Student: The target is an integral membrane protein from Kineococcus radiotolerans, and the binder is an antibody Fv.
Target sequence: MEPIHLARILALVNTALDGLVVGLGQRTYDLPGRGRRLAAQCGVAFAAGAVMAAADAVWDAATRDRTAPVDPDVIPAHESSLAIGHLVLSTACLPVWWFGRGLPERMRRGGNPRPNRTLALPLGLAYAAGAAPLWWAHARRRTDALTP
Starting heavy and light chains: VH: EVKLHQSGAELVNPGASVKISCKAPGYISTSKYTEWVKQRPGHGLEWIGEIYTVFALTNYNEKFKDKATFTADTSSNTAYMQLSSLTSDDSAVYYCAKYFNYYWGQGTTVTVSS VL: DIELTQSPSSMYASLGERVTITCKASQDINNFVNWFQQKPGKSPKTLIYHASILADGVPSRFSGSGSGQDYSLIISSLEFEDMGIYYCLQNRELPLTFGGGTKLELK

Folding the sequences together gives this model.
Amino acid sequence: MEPIHLARILALVNTALDGLVVGLGQRTYDLPGRGRRLAAQCGVAFAAGAVMAAADAVWDAATRDRTAPVDPDVIPAHESSLAIGHLVLSTACLPVWWFGRGLPERMRRGGNPRPNRTLALPLGLAYAAGAAPLWWAHARRRTDALTP
Amino acid sequence: EVKLHQSGAELVNPGASVKISCKAPGYISTSKYTEWVKQRPGHGLEWIGEIYTVFALTNYNEKFKDKATFTADTSSNTAYMQLSSLTSDDSAVYYCAKYFNYYWGQGTTVTVSS
Amino acid sequence: DIELTQSPSSMYASLGERVTITCKASQDINNFVNWFQQKPGKSPKTLIYHASILADGVPSRFSGSGSGQDYSLIISSLEFEDMGIYYCLQNRELPLTFGGGTKLELK
């Protein structure tokens, strides 16, 4: 399999995972009690981290014979760009969160008993749409970092 | 300059076991495979196997699968190789390496007394 | 298993001489070859990776070439500090395998 095809498959997985983390995270606000919310949020974070680590393991195994040597004290540019892109995306989401923070209560007054469940899919999809270009660019960049 | 730091020399009795450590300085995120290599006078360099530290996934050279066992401790950025049932043929210098033998440790001399 | 045959097993050369060490694989290894230098009592040091790419900090007098099954390490002008044993390694497939080594000595 060509490395770019695998990188793109993993990018789609990680994009979907970004959306799922946001969507499932939103659903946790319908849970009663702070203890249950924190446990669910920690569980979502742990599961997401495990899937991302497994995706990296798949990539490392598939490209082990083509990996260029790097200084371990330096974060690769394609990883830094991905992290910066996620920071920018998250920062851009703050106004949406700030101006939308009353929306669940307004939905509840309008008769929706689980407003965070209703918001989960749209917010997850919106975040995934914002993250997709980051992961798609990362796929190409991590492939370009391999030796020819 | 990147250097892997291995545990010190070992003098051990036949039939015993020895555990060699290999600590990578700095950050683990850029190197996930640790390779192990044996060097004896007259036998050159032999690849023993490797461990992918995040999931402790191992690949052993068939020649060494009953001799060597790899483990890792990701919190300390340290990989380990245990050699069991030592004989005089196991007396050698053992190296760890990363990035498919681009970075090397200083070596650990194991001497099996008779 | 892929066998690597290094030639010569040992050699003498004079300072300033061009030195060529060869590594022949039992099958096509698609440039997945590394070259190492080992000085007495020291760990191996990488010179060349992926057949022809010079490792960081390695003098430009070292170069690598080849394709398919036949690869070479070239020292354009031998210097005193270049004495030691040179090894090739294939990383095309598991198990990783090394050449038998080439001992380089000054005349």
Every structure and every binding outcome discussed here is calculated, not measured in a laboratory.

Student: The starting design is the first template. What happens with heavy-chain F100P, in CDR-H3?

Tutor: The edit is disfavored by the calculation, so the template stays. Counting residues straight along each chain, heavy-chain F100 lies against target R64 and T67 in the model. With P100 the predicted complex is too uncertain to read any contacts for the new residue. A likely reason is that proline is short and stiffens the loop, so it cannot replace the broad contact phenylalanine makes.

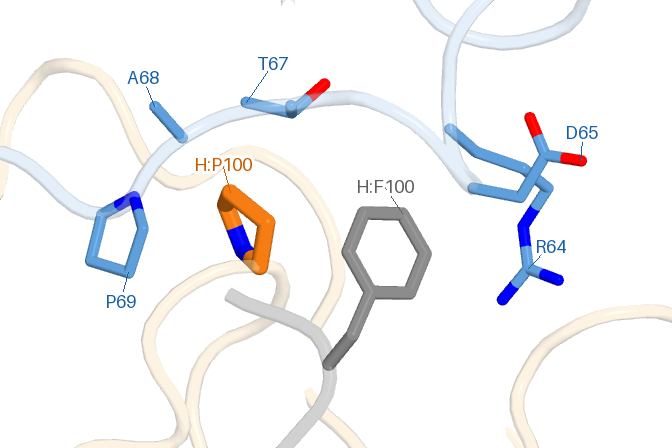
Heavy-chain F100P laid onto the earlier pose, with the old side chain gray, the new one orange and target residues R64, D65, T67, A68 and P69 blue. In every panel, a dashed line is a polar contact in that particular model; some don't hold up in repeat predictions, and the text doesn't count them.

Student: Next is heavy-chain Y102W, in the same loop and on the same template.

Tutor: This mutant scores below the template, which is kept. Heavy-chain Y102 rests on target P69, a flat, nonpolar partner that suits an aromatic ring. Tryptophan is aromatic too, but larger, and its placement is not predicted reliably. Perhaps the extra bulk is more than this spot accommodates.

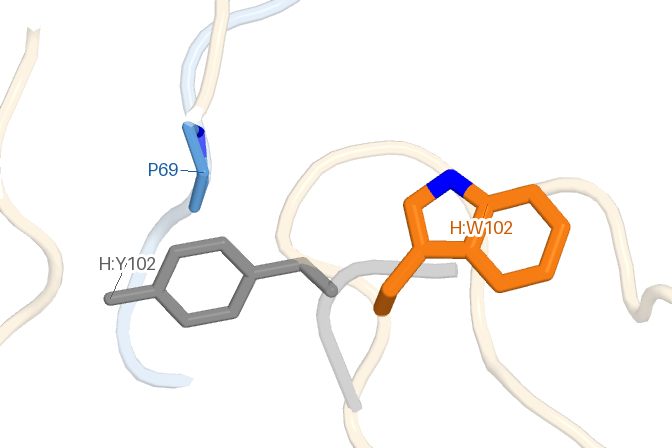
Heavy-chain Y102W laid onto the earlier pose, beside target P69.

Student: Now heavy-chain Y52M, in CDR-H2.

Tutor: The calculation disfavors it, and the template is unchanged. Heavy-chain Y52 does two jobs: it lies against target A57 and D60, and it hydrogen-bonds to D60. Methionine is nonpolar and flexible, and the model gives it no dependable position. It probably loses out because it cannot supply that hydrogen bond to an acidic residue.

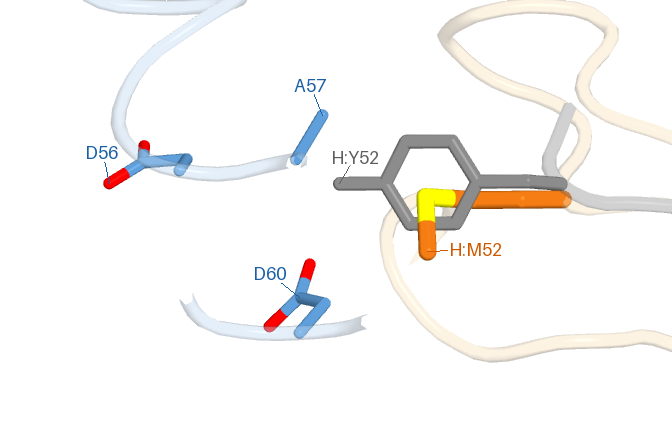
Heavy-chain Y52M laid onto the earlier pose, near target D56, A57 and D60.

Student: And heavy-chain F55L, also in CDR-H2?

Tutor: It scores about level with the template, so it is not carried forward. Heavy-chain F55 sits over target A53, A54 and A57, while L55 keeps only the A53 contact. Leucine is smaller but still hydrophobic, which may be why this alanine-lined patch tolerates it.

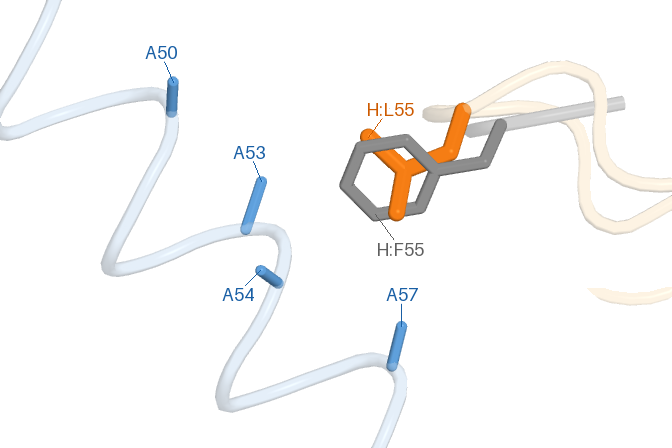
Heavy-chain F55L near target A50, A53, A54 and A57.

Student: Back to heavy-chain position 52, this time with Y52N.

Tutor: Again the mutant falls below the template, and Y52 stays. Asparagine is polar and could in principle hydrogen-bond to target D60, but it is much smaller than tyrosine and has no ring to cover A57. Its own contacts cannot be read with confidence. Together with Y52M, this suggests the position needs both tyrosine's size and its polar group.

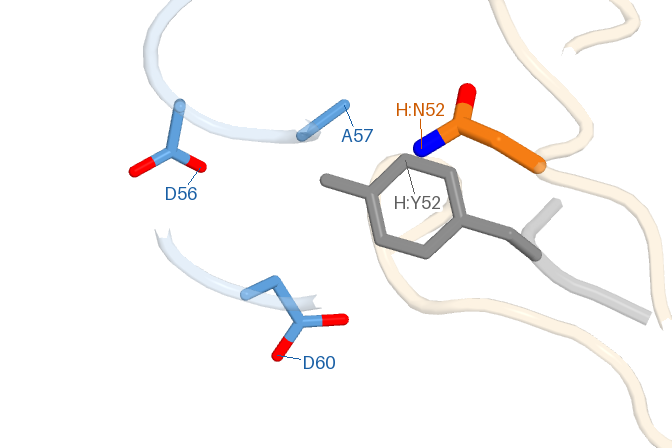
Heavy-chain Y52N near target D56, A57 and D60.

Student: On the light chain, the edit is L94R in CDR-L3, where L94 touches target R64.

Tutor: This one is favored by the calculation and becomes the new template. The contacts do not explain why. R94 still lies along target R64, but that sets two positive charges close together. Elsewhere, heavy-chain T30 loses P76, light-chain H50 loses T147, and light-chain R92 loses its salt bridge with D65. The gain is predicted, but its cause stays open.

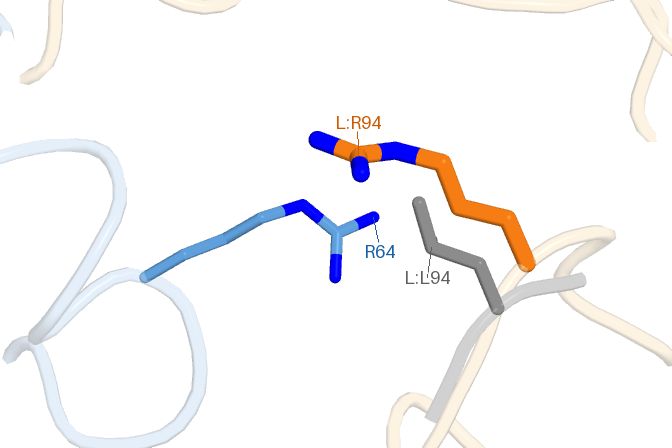
Light-chain L94R beside target R64.

Student: With R94 in the template, what does heavy-chain Y99R in CDR-H3 do?

Tutor: It scores far below the template, which is retained. Heavy-chain Y99 covers target T67, P69 and V70, a stretch with no charged side chains. Arginine brings a positive charge with nothing among those residues to pair with it, a plausible reason for the large drop. The model does not settle on a position for R99.

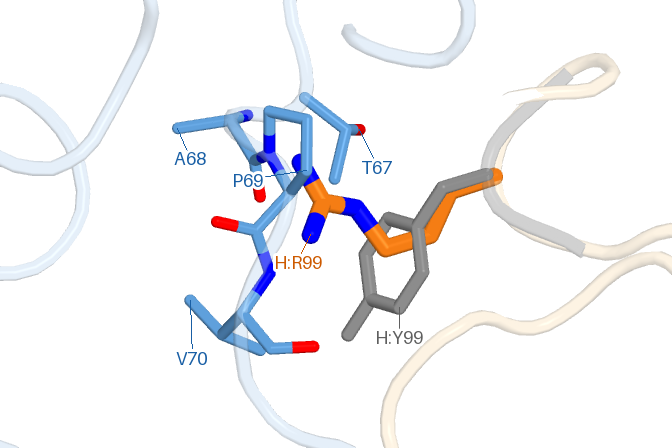
Heavy-chain Y99R laid onto the earlier pose, near target T67, A68, P69 and V70.

Student: Light-chain N91E comes next, in CDR-L3.

Tutor: It is disfavored, and the template holds. Light-chain N91 has only a marginal contact with target D65. Glutamate puts a negative charge near that negative residue, so repulsion is the likely problem, although no reliable contact for E91 is available to confirm it.

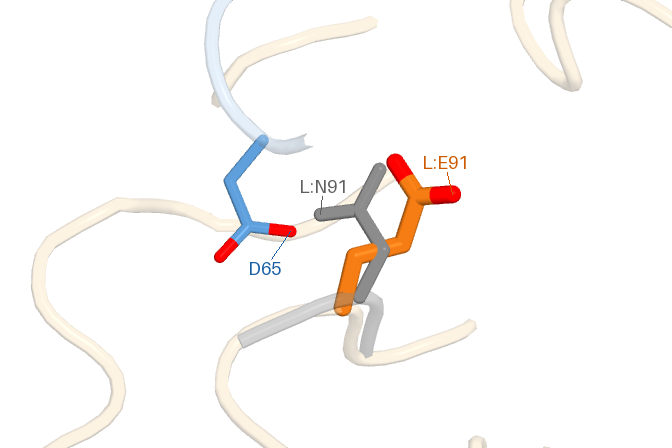
Light-chain N91E laid onto the earlier pose, near target D65.

Student: Two edits now arrive together: heavy-chain Y102F + light-chain L96Y, both in third CDR loops.

Tutor: The pair scores below the template, so neither edit is kept. F102 still rests on target P69, and Y96 gains contact with R64, which L96 only grazes. Meanwhile heavy-chain Y99 loses P69 and light-chain R94 loses R64. The new contact may come at the expense of older ones, but the double mutant cannot show which edit does the harm.

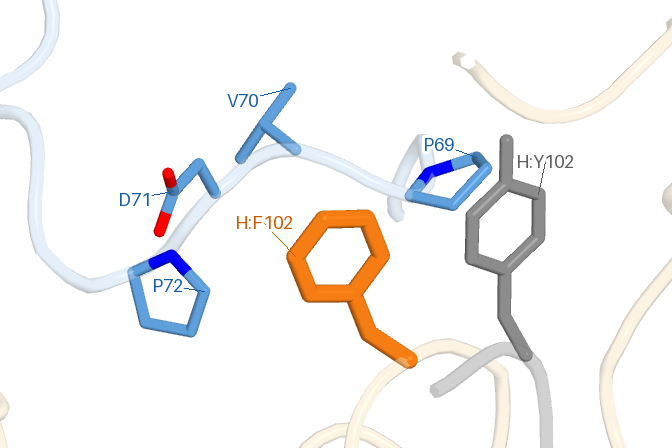
Heavy-chain Y102F, with target P69, V70, D71 and P72.

Student: Heavy-chain position 100 returns with F100L.

Tutor: F100L is favored by the calculation and joins R94 in the template. F100 touches target R64 in the current model; L100 touches both R64 and D65. Around it, heavy-chain Y33 reaches A61, light-chain H50 reaches P148, and light-chain R94 forms a salt bridge with D65. Leucine is more compact than phenylalanine yet still hydrophobic, which may let the surrounding side chains settle better.

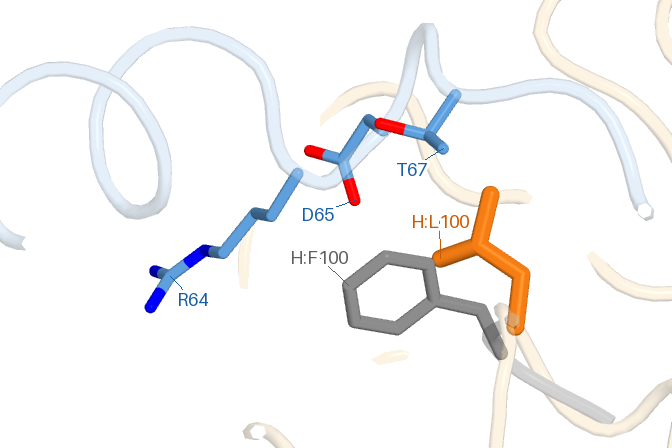
Heavy-chain F100L near target R64, D65 and T67.

Student: Another pair: heavy-chain T30Q + Y52W, in CDR-H1 and CDR-H2.

Tutor: This mutant scores far below the template, which does not change. T30 has no steady target contact at this stage, whereas Y52 still covers A57 and D60 and hydrogen-bonds to D60. Neither replacement is placed with confidence. Tryptophan keeps an aromatic ring but lacks tyrosine's hydroxyl, so Y52W may well contribute, though the pair does not isolate it.

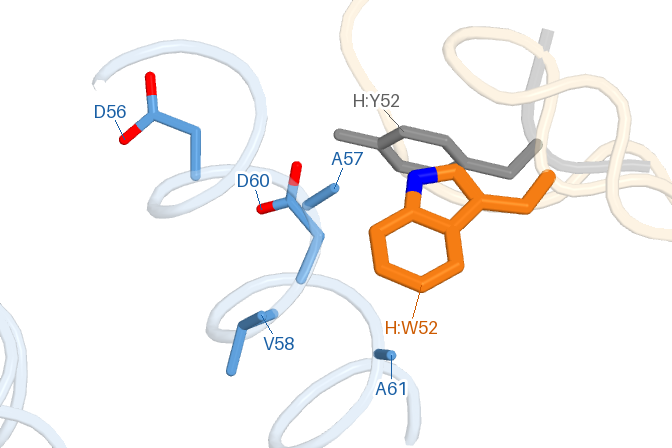
Heavy-chain Y52W laid onto the earlier pose, near target D56, A57, V58, D60 and A61.

Student: Then heavy-chain L100F + Y102V, two edits in CDR-H3.

Tutor: Together they are disfavored, and L100 and Y102 both stay. F100 contacts target R64 and T67 but gives up L100's contact with D65. V102 still touches P69, and neighboring Y99 loses T67. Restoring phenylalanine undoes an edit that was favored on its own, so it may account for some of the loss; the share due to valine is unknown.

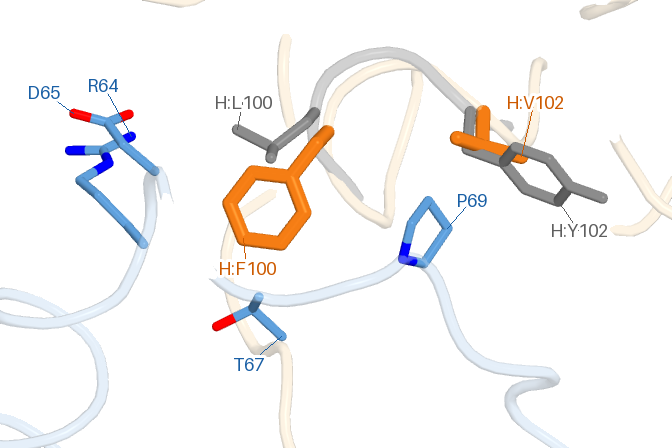
Heavy-chain L100F + Y102V near target R64, D65, T67 and P69.

Student: Next, heavy-chain Y27N + Y33L, both in CDR-H1.

Tutor: The calculation puts this mutant far below the template, which carries on as before. Y27 lies against target D73, and Y33 against D60, A61 and R64. Both edits remove an aromatic ring, so lost contact area is a reasonable suspect. Neither new residue has a trustworthy position, and the result cannot be divided between them.

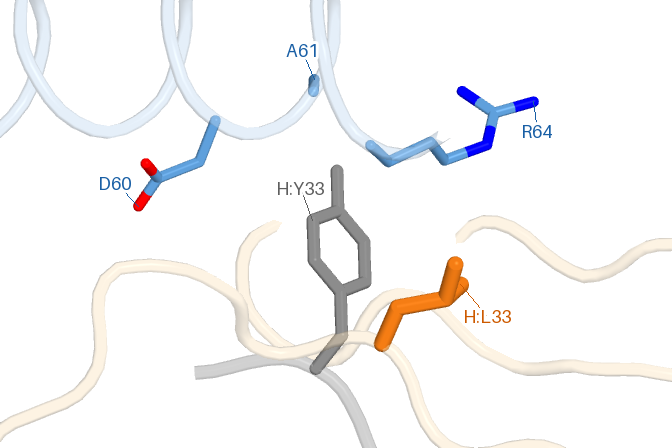
Heavy-chain Y33L near target D60, A61 and R64.

Student: One more pair: heavy-chain I28Y in CDR-H1 + light-chain N91H in CDR-L3.

Tutor: The pair scores above the template, and both edits are carried forward. I28 sits on target P72; Y28 instead lies against V74 and I75. N91 already touches D65, and H91 keeps that contact while adding a hydrogen bond to D65. Histidine can also carry a positive charge, which would suit an acidic neighbor better than glutamate did. How much each edit contributes is not known.

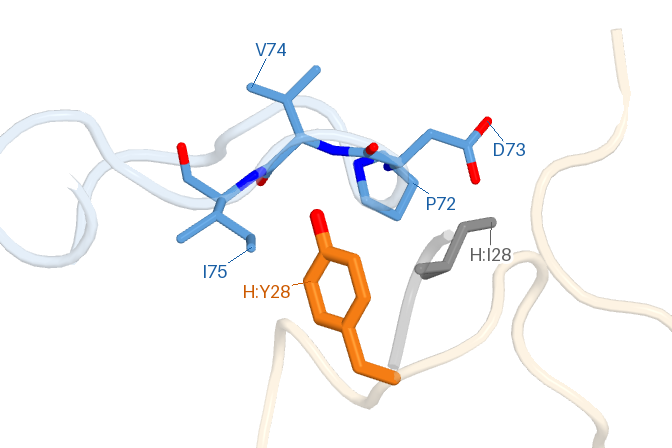
Heavy-chain I28Y, with the old binder laid onto the new pose, near target P72, D73, V74 and I75.

Student: On that template, light-chain A55L in CDR-L2?

Tutor: It comes out about equal, so the template keeps A55. Alanine has no steady target contact, while L55 reaches P69, a sensible hydrophobic match. Heavy-chain Y102 also gains a hydrogen bond to the backbone of T67. Against that, heavy-chain Y99 loses P69 and light-chain H50 loses T147, so gains and losses may roughly cancel.

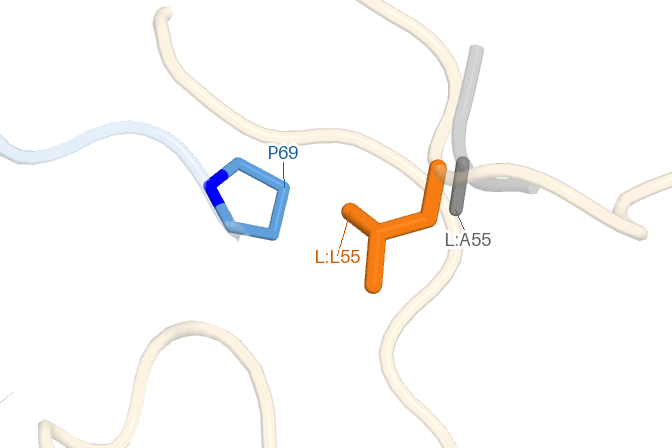
Light-chain A55L beside target P69.

Student: And light-chain I53K, in the same loop?

Tutor: The calculation disfavors it, and I53 remains. Isoleucine and lysine both make only a slight contact with target P148. Heavy-chain T30 gains P76 and heavy-chain Y103 gains V70, while light-chain Y49 loses T147. These mixed changes do not clearly explain the lower score.

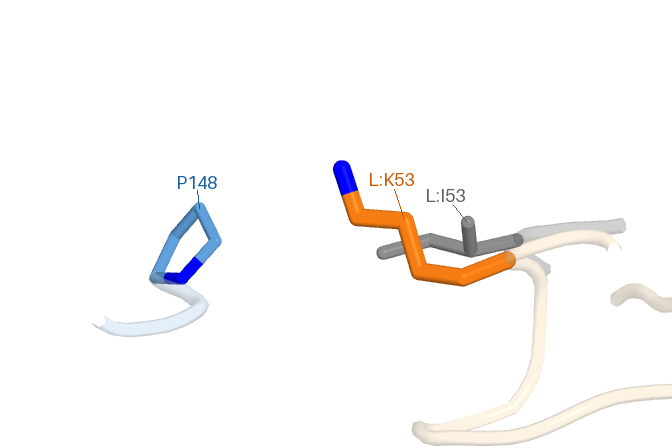
Light-chain I53K near target P148.

Student: Which design stands as the overall best, and how does it compare with the start?

Tutor: It is the template carrying heavy-chain I28Y + F100L and light-chain N91H + L94R. It scores far above the starting design, though its predicted interface is only moderately confident.
Best design, heavy and light chains: VH: EVKLHQSGAELVNPGASVKISCKAPGYYSTSKYTEWVKQRPGHGLEWIGEIYTVFALTNYNEKFKDKATFTADTSSNTAYMQLSSLTSDDSAVYYCAKYLNYYWGQGTTVTVSS VL: DIELTQSPSSMYASLGERVTITCKASQDINNFVNWFQQKPGKSPKTLIYHASILADGVPSRFSGSGSGQDYSLIISSLEFEDMGIYYCLQHRERPLTFGGGTKLELK

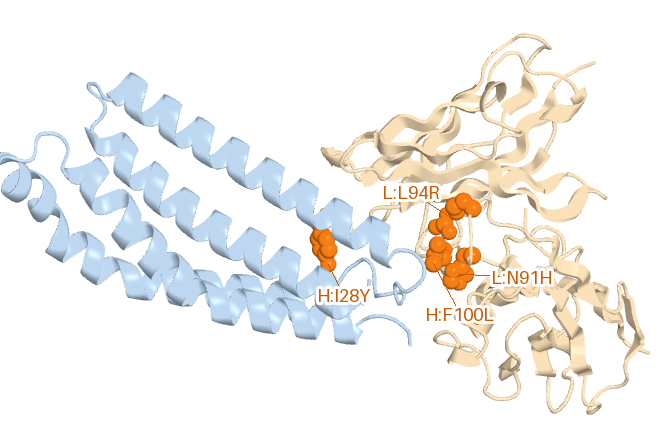
The whole final complex, with the target pale blue, the binder pale orange and the side chains that differ from the start shown as orange spheres.

Student: So what does this target want from a binder?

Tutor: The predictions favor keeping tyrosine at heavy-chain 52, where it meets target A57 and D60: methionine and asparagine each score lower, and tryptophan does so alongside T30Q. At heavy-chain 100, a compact hydrophobic leucine is preferred to phenylalanine, and proline is disfavored. Around target T67 to V70, heavy-chain Y99 and Y102 supply aromatic contact; arginine at 99 is strongly disfavored, and so is the larger tryptophan at 102, though less severely. Heavy-chain 55 needs a hydrophobic side chain at most, since leucine matches phenylalanine.

Near target D65, the light chain does better with partners for a negative charge. R94 is favored, and H91 is favored together with heavy-chain Y28, while glutamate at 91 is best avoided. Heavy-chain K32 and E50 form modelled salt bridges with target D56 and D60, and with R64, but neither position is tested. Light-chain 55 accepts leucine without benefit, and lysine at light-chain 53 is disfavored for reasons the contacts leave unclear.